The target is an orphan protein from Vibrionaceae.

Target sequence: MAMNKYKIFFVLLFIAGNVQAKEDKAAYQDCILQYVTGTEDPSAASMLTHACNQLYVDNFMLSEKDANYNQCLLDYLPDSKNRAVSMKVKQTCNEKHRSFFN

Starting minibinder sequence: MIEELKEKVKNAKPEELQAPPDPDYPPGVDMSKGDMARAIVRGIGGETEEEKKILFESIIEAAEESGMTIAEIKENPEKFRDKLIEVLEKK

Computed backbone of the complex, before any changes:
């Protein structure tokens, strides 16, 4: 009984201080599990992991164009079977979403 | 605030003045200037969101005014450091 009281008290203080960080980590983890698992091409898996990080963790000053680029990678890289296809998907997403006029 | 950012830029390692190595990072050929600037801010840091925003904007300005590509900055980070300090001094 006494140990449960102290344990609950410490847990509540810790949870309150970490709510924002936990939500960021959860979104990144969901992204990894949704898009990176099952990917056959290691370079595609690497680019997908990076896209998840850019969208959900390291998103400071992330532009709409850069966000759309990373989402394009998430949409199309998981089905890539090899490096050549993965690089073509990357190039196509870049050209589609990141123009000279922005 | 500006003087603190200038000190951070002066003390930054050459690799912090460019997109730092990341085993998961795609080749830099497709990196936007925004991607580069965000990576440099992450490496150099900033105490507040306002400081990080000023640094981000200054990196973009330095790249545009110098005409240096991401590859050129990687080859000569000291030239870019000097330009970035010059831009910060104008703030």

All structures and binding outcomes here are predictions, with no experimental measurements behind them.

## Step 1: D30S, M31I and R38Y

With D30S, M31I and R38Y in the binder, computed binding goes down sharply. In the parent, here the starting design, Asp30 forms a salt bridge with target Lys90, while Arg38 hydrogen-bonds to target Gln54 and the backbone of Asp58 and Phe60. Binder Met31 only grazes the target. Serine lacks the charge and tyrosine the multiple hydrogen-bond donors for these roles, but the variant cannot be placed reliably, and the three effects cannot be separated.

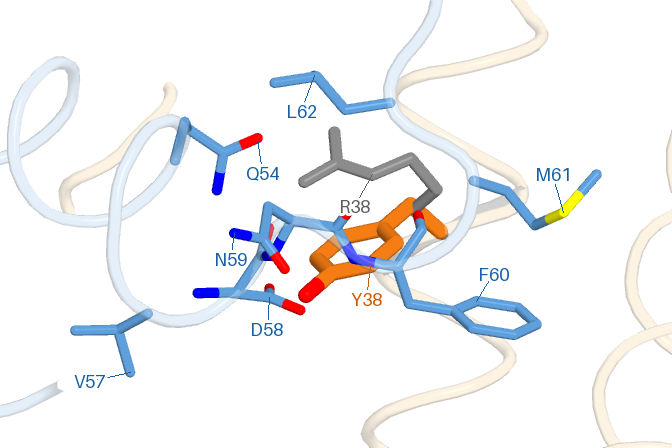
R38Y overlaid on the parent's pose, with the old side chain gray, the new one orange and target residues, including Gln54, Asp58 and Phe60, blue. These views use one predicted model apiece and draw its polar contacts as dashes; the description keeps to bonds found in a majority of the models.

## Step 2: P23S, D35R and E49F

The combination of P23S, D35R and E49F is computed to be strongly unfavorable, leaving no dependable model of the complex. Binder Pro23 and Glu49 make only marginal contact, whereas Asp35 pairs with target Arg98 despite lying near target Asp66. Arginine could turn that pairing into repulsion, although D35R is not tested alone.

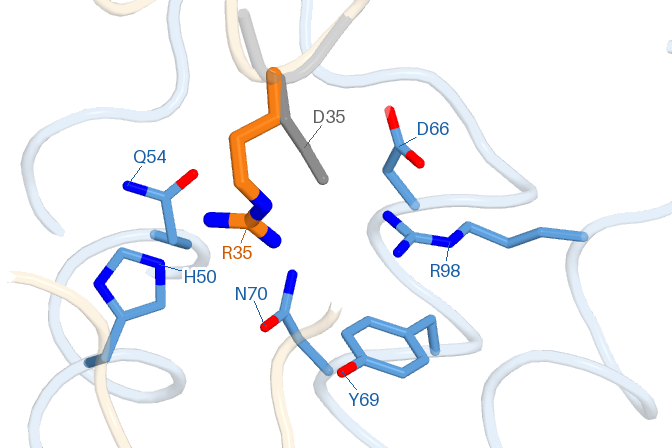
D35R on the parent's pose, with target residues including Asp66 and Arg98.

## Step 3: K52L

The K52L variant is predicted to bind worse. Lys52, in the binder's third helix, rests against target Phe60. Leucine might seem a natural partner for an aromatic ring, yet the binding geometry becomes uncertain, suggesting that lysine's charge or reach matters here.

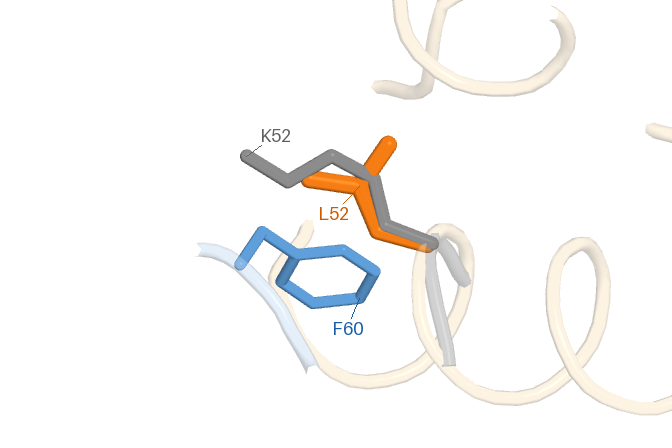
K52L beside target Phe60, overlaid on the parent's pose.

## Step 4: R38K

R38K alone sends computed binding far down. From the binder's second helix, Arg38 hydrogen-bonds to target Gln54 and two backbone positions while lying against target Phe60, Met61 and Leu62. Lysine keeps the charge but yields no reliable complex, so the position probably needs arginine's flat guanidinium group, which can reach several acceptors at once.

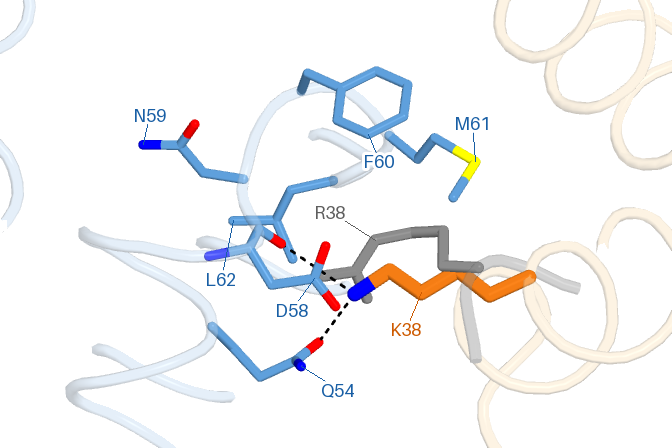
R38K with target Gln54 and the stretch from Asp58 to Leu62.

## Step 5: K52Y

K52Y is computed to be unfavorable. Tyrosine could in principle stack on target Phe60, which the parent's lysine touches, but no convincing arrangement emerges. As with leucine, an uncharged side chain appears a poor substitute for a flexible, positive one.

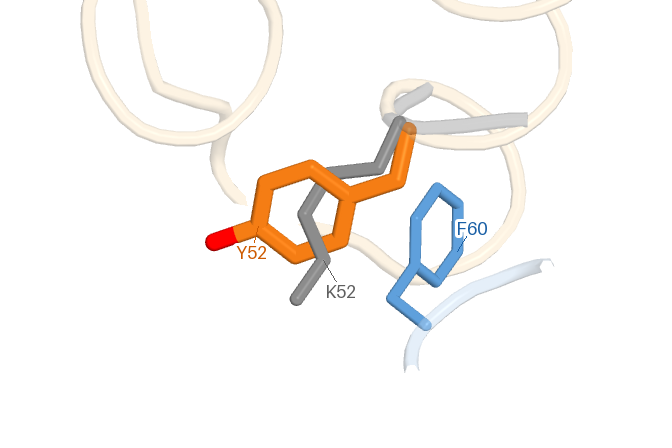
K52Y on the parent's pose, next to target Phe60.

## Step 6: Y25D, I40L and F56M

Together, Y25D, I40L and F56M give a design predicted to bind much worse, with its placement unresolved. In the parent, Tyr25 lies against target His50, Phe56 meets target Met61, and Ile40 has no persistent contact. Trading a ring for a small carboxylate at position 25 plausibly sacrifices packing, though the other changes may contribute.

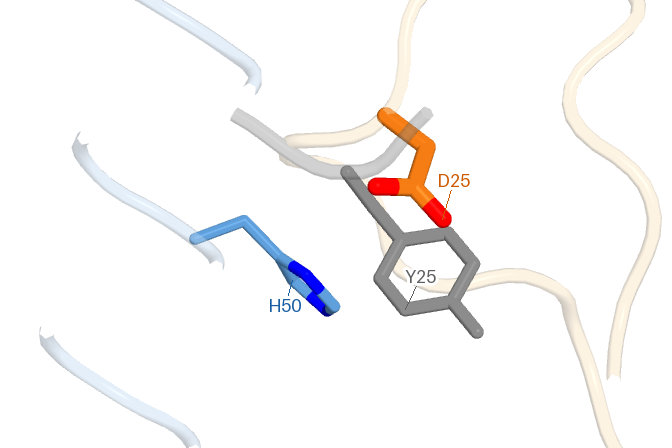
Y25D beside target His50.

## Step 7: V29Y

With V29Y, computed binding goes up. Val29, in a binder loop, has no lasting contact, whereas tyrosine reaches target His50, Tyr69 and Leu73 and hydrogen-bonds to Asn70. Nearby, binder Pro26 gains contact with target Ser46, and the binder's Gly28 backbone and Asp30 gain hydrogen bonds to target Lys90 and Tyr69, respectively.

Binder Arg38 loses its bonds to the target backbone and its contact with Met61, but filling unused space among the target's helices apparently outweighs this cost. V29Y is the first change carried forward.

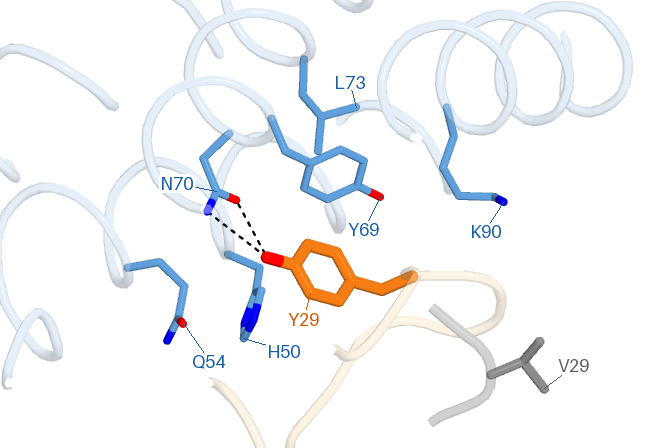
V29Y with target His50, Tyr69, Asn70 and Leu73, the old binder overlaid on the new pose.

## Step 8: D30N, D35K and K52Y

Computed binding falls steeply when D30N, D35K and K52Y are added to the new parent, and no trustworthy pose remains. The first two changes remove the negative charges that pair with target Lys90 and Arg98. The third, beside target Phe60, is already unfavorable alone in step 5, so several losses may combine.

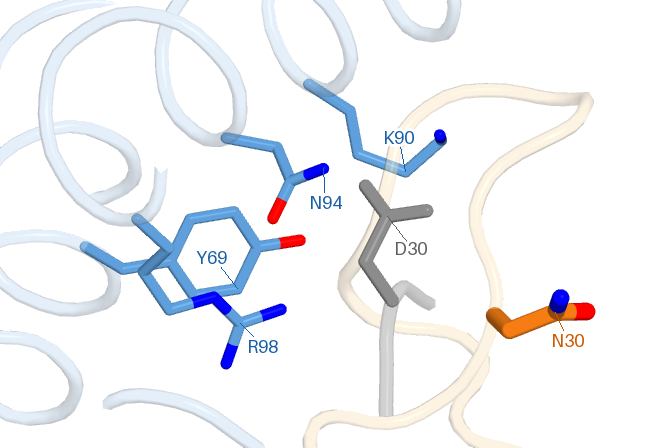
D30N on the parent's pose, with target Tyr69, Lys90, Asn94 and Arg98.

## Step 9: R42E

R42E is computed to be highly unfavorable. Arg42, on the binder's second helix, forms a salt bridge with target Asp58. The variant has no well-defined bound position, but the likely cause is that glutamate sets one negative charge against another.

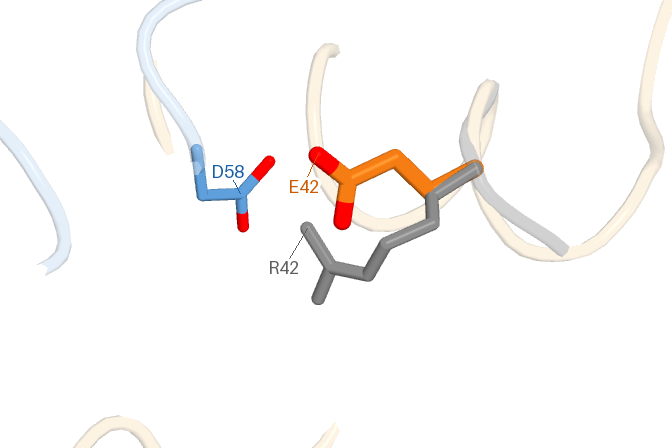
R42E and target Asp58, shown in the parent's pose.

## Step 10: D30Y

Under D30Y, computed binding goes down. Binder Tyr30 lies against target Lys90, Gln91 and Asn94 and keeps the backbone hydrogen bond to target Arg98. However, aspartate's salt bridge to target Lys90 and bonds to Tyr69 disappear, as does the bond from binder Tyr29 to target Asn70. A larger surface seems not to repay these polar interactions.

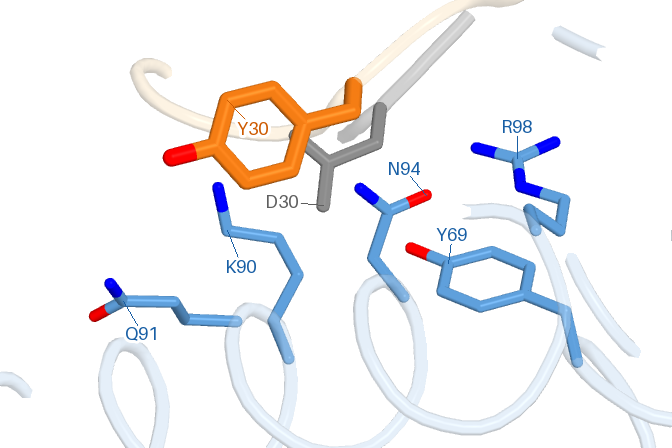
D30Y among target Tyr69, Lys90, Gln91, Asn94 and Arg98.

## Step 11: S32E

The S32E variant is predicted to bind far worse. Ser32, in the binder's loop, hydrogen-bonds to target Asp66. Glutamate cannot ordinarily donate that bond and brings extra bulk and a like charge, which may explain why the complex is no longer modelled with confidence.

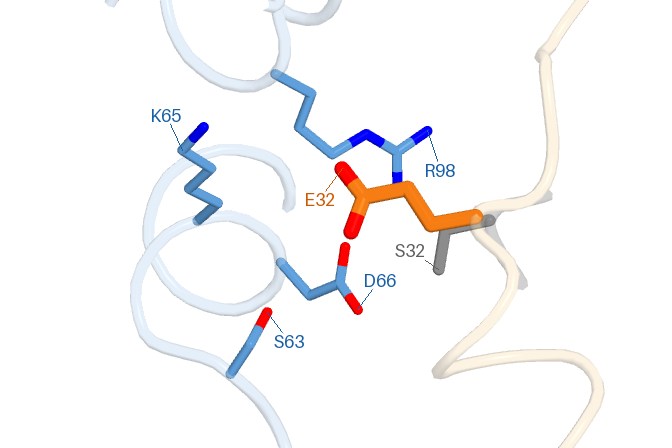
S32E on the parent's pose, with target Ser63, Lys65, Asp66 and Arg98.

## Step 12: F56M

F56M leaves computed binding essentially unchanged. Phe56, in the binder's third helix, touches target Phe60 and Met61, while methionine retains only Met61. Elsewhere, binder Arg38 switches its salt bridge from target Asp66 to Asp58 and regains bonds to the target backbone, while binder Asp30 loses a hydrogen bond to target Tyr69. Either hydrophobic side chain seems adequate, and the parent keeps Phe56.

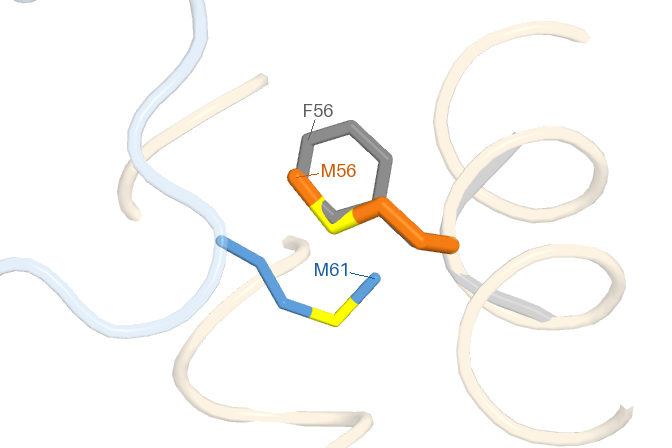
F56M beside target Met61, with the old binder superimposed on the new pose.

## Step 13: D24E, D30E and R42V

D24E, D30E and R42V together lower computed binding greatly, leaving the pose in doubt. Binder Asp24 only brushes target His50, and both glutamates preserve charge, although extra length at position 30 could disturb the pairing with target Lys90. Valine cannot replace the salt bridge from binder Arg42 to target Asp58. Each change's share is unknown.

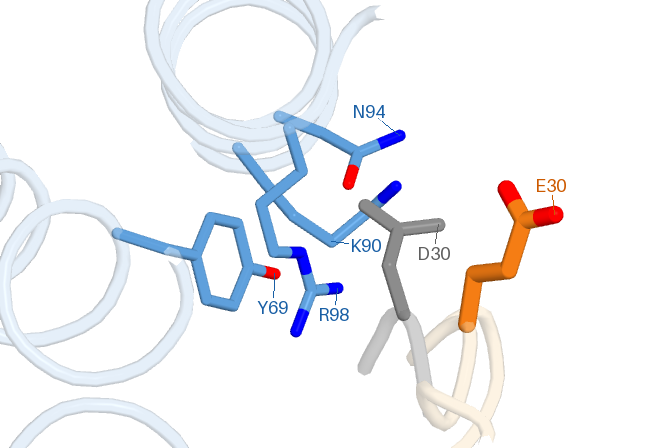
D30E overlaid on the parent's pose, near target Tyr69, Lys90, Asn94 and Arg98.

## Step 14: Y25L, G43A and K52R

The set of Y25L, G43A and K52R is computed to be favorable. Binder Leu25 keeps tyrosine's contact with target His50 and adds Met47. Binder Arg52 lies against target Phe60 as lysine does, and position 43 still has no regular contact.

The binder's loop also adjusts: the Asp24 backbone bonds to target Ser46, Pro26 shifts from target Ser46 to Met87, and Tyr29 reaches target Met47. Hydrogen bonds from binder Tyr29 to target Asn70 and from binder Asp30 to target Tyr69 are lost. Better nonpolar packing may explain the gain, but no single change can be credited. All three are carried forward.

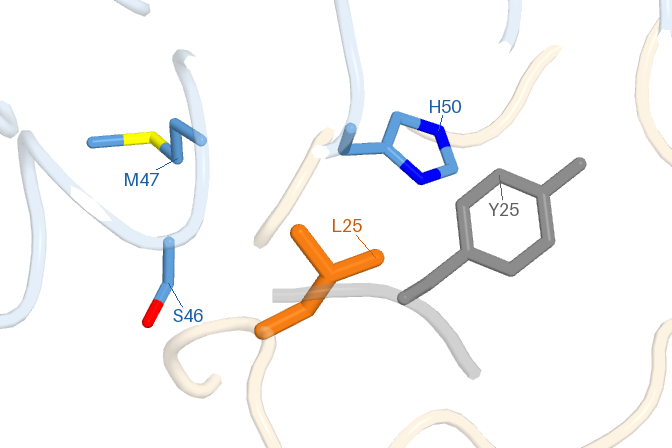
Y25L with target Ser46, Met47 and His50, the old binder placed on the new pose.

## Step 15: Y29V

The reversion Y29V drives computed binding far down. Binder Tyr29 spans target Met47, His50, Tyr69 and Lys90, whereas valine reaches only Lys90. Binder Asp24, Leu25 and Asp30 also lose their respective interactions with target Ser46, Met47 and Lys90. Together with step 7, this suggests that the ring both supplies contact and positions the surrounding loop.

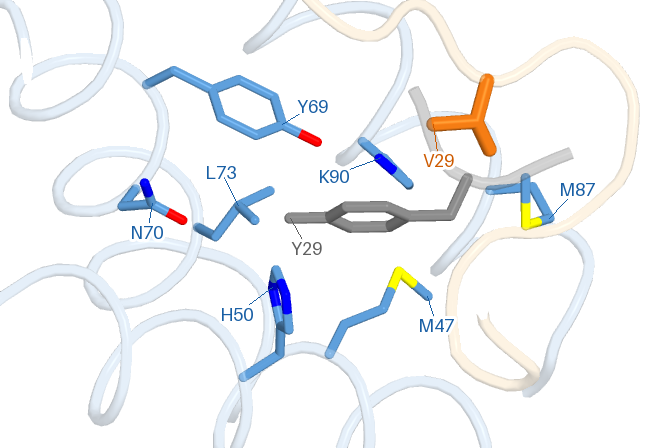
Y29V amid target residues including Met47, His50, Tyr69 and Lys90.

## Step 16: P27D

The P27D variant is predicted to bind better and becomes the parent. Pro27, in the binder's loop, only skims target Arg83 and Met87, and aspartate makes no consistent contact. The contacts therefore do not explain the gain, although longer-range attraction to target Arg83 or a more relaxed backbone is possible.

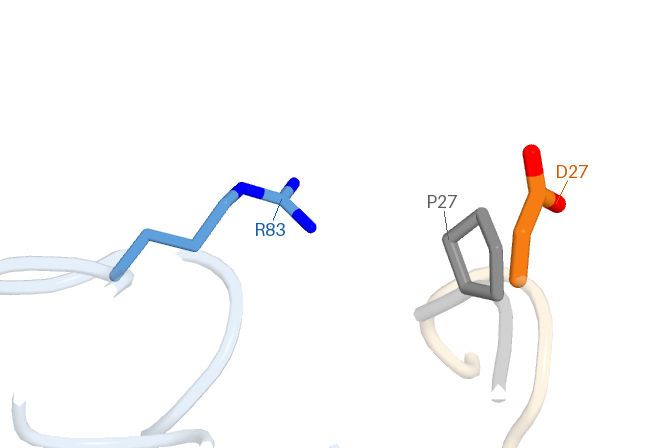
P27D with target Arg83.

## Step 17: L25I, R52D and F56E

A large drop in computed binding follows L25I, R52D and F56E, and the binder cannot be confidently positioned. The parent's Arg52 touches target Phe60, and its Phe56 covers target Phe60 and Met61, a nonpolar patch probably ill suited to two carboxylates. Isoleucine's branching might also disturb the fit of binder position 25 against target Met47 and His50.

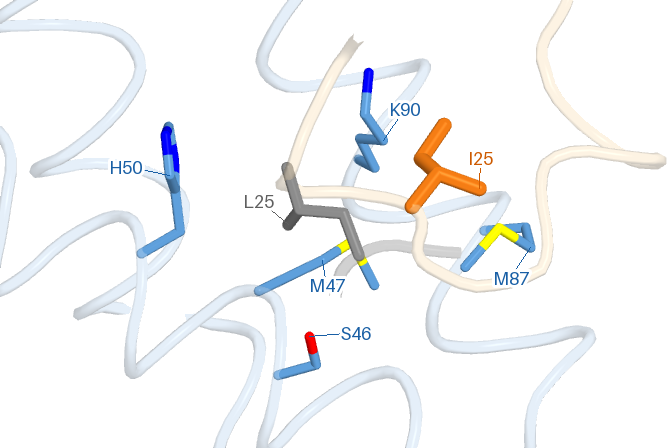
L25I with target Ser46, Met47, His50, Met87 and Lys90.

## Step 18: L25D, R38Y and E47I

A design carrying L25D, R38Y and E47I is predicted to bind much worse and lacks a credible pose. Aspartate puts charge where binder Leu25 meets target Met47 and His50. Tyrosine cannot reproduce the salt bridge from binder Arg38 to target Asp66, and may also forfeit its bond to the target's Asp58 backbone. Binder Glu47 has no stable contact, making the first two changes the likelier causes.

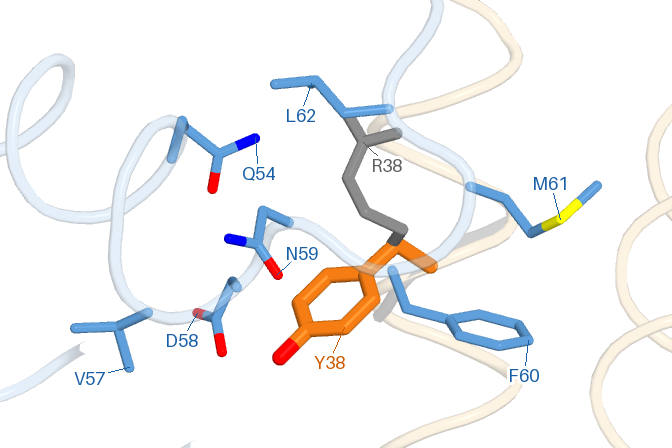
R38Y on the parent's pose, with target Gln54 and Val57 through Leu62.

## Step 19: S32R, E49L and R52W

S32R, E49L and R52W are jointly computed to be very unfavorable, with no clear bound arrangement. Arginine complements target Asp66 in charge but may be too large to replace binder Ser32 as its partner. At target Phe60, which binder Glu49 grazes and Arg52 rests on, tryptophan removes the positive charge that earlier steps appear to favor. These explanations remain entangled, and the parent is retained.

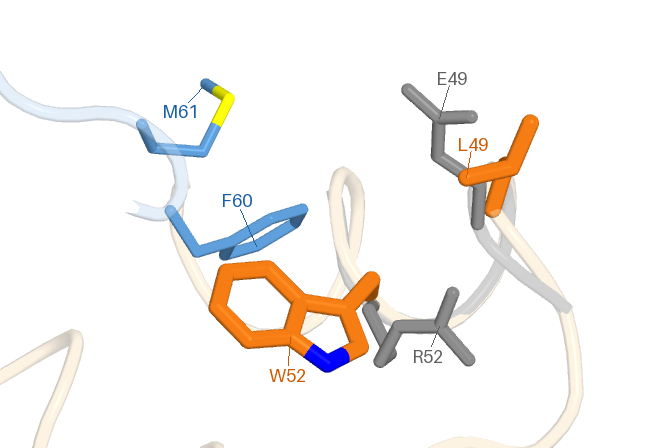
E49L and R52W overlaid on the parent's pose, beside target Phe60 and Met61.

## What the target favors

The best design comes from step 16 and carries Y25L, P27D, V29Y, G43A and K52R. It is predicted to bind far better than the starting design, with a confidently modelled interface.

Final sequence: MIEELKEKVKNAKPEELQAPPDPDLPDGYDMSKGDMARAIVRAIGGETEEERKILFESIIEAAEESGMTIAEIKENPEKFRDKLIEVLEKK

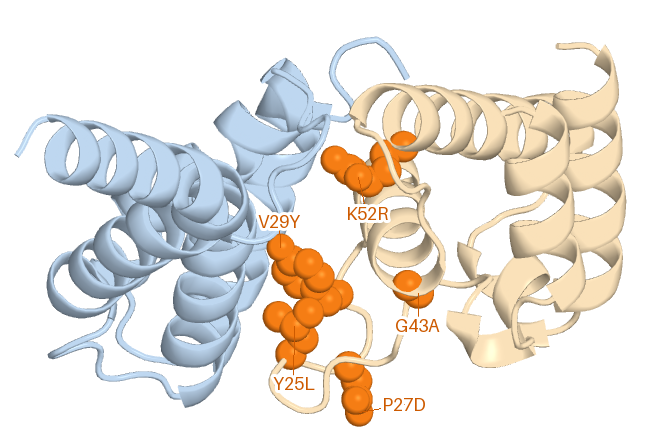
The final complex, with the target pale blue, the binder pale orange and side chains that differ from the start as orange spheres.

The predictions favor a binder loop that fits closely against the target's helices. The clearest evidence is for tyrosine at binder position 29, against target Met47, His50, Tyr69 and Lys90. Leucine at 25 and proline at 26 extend this packing, although leucine's benefit is not isolated. Aspartate at 27 is favorable without a direct partner.

The favored polar contacts join binder Asp30 to target Lys90, the small binder Ser32 to target Asp66, and binder Arg42 to target Asp58. Binder Asp35 pairs with target Arg98, though it is varied only in combination. Position 38 favors arginine specifically, which engages both target Asp66 and the backbone of the target's loop. On that loop, Phe60 and Met61 are covered by binder Val41, Lys53, a long positive side chain at 52, and phenylalanine or methionine at 56.

The predictions argue against valine at binder position 29, tyrosine at 30, lysine at 38, glutamate at 32 or 42, and leucine or tyrosine at 52. Less directly, since the evidence comes from combined changes, they also discourage positive charge at 35 and acidic side chains at the packing positions 25 and 56.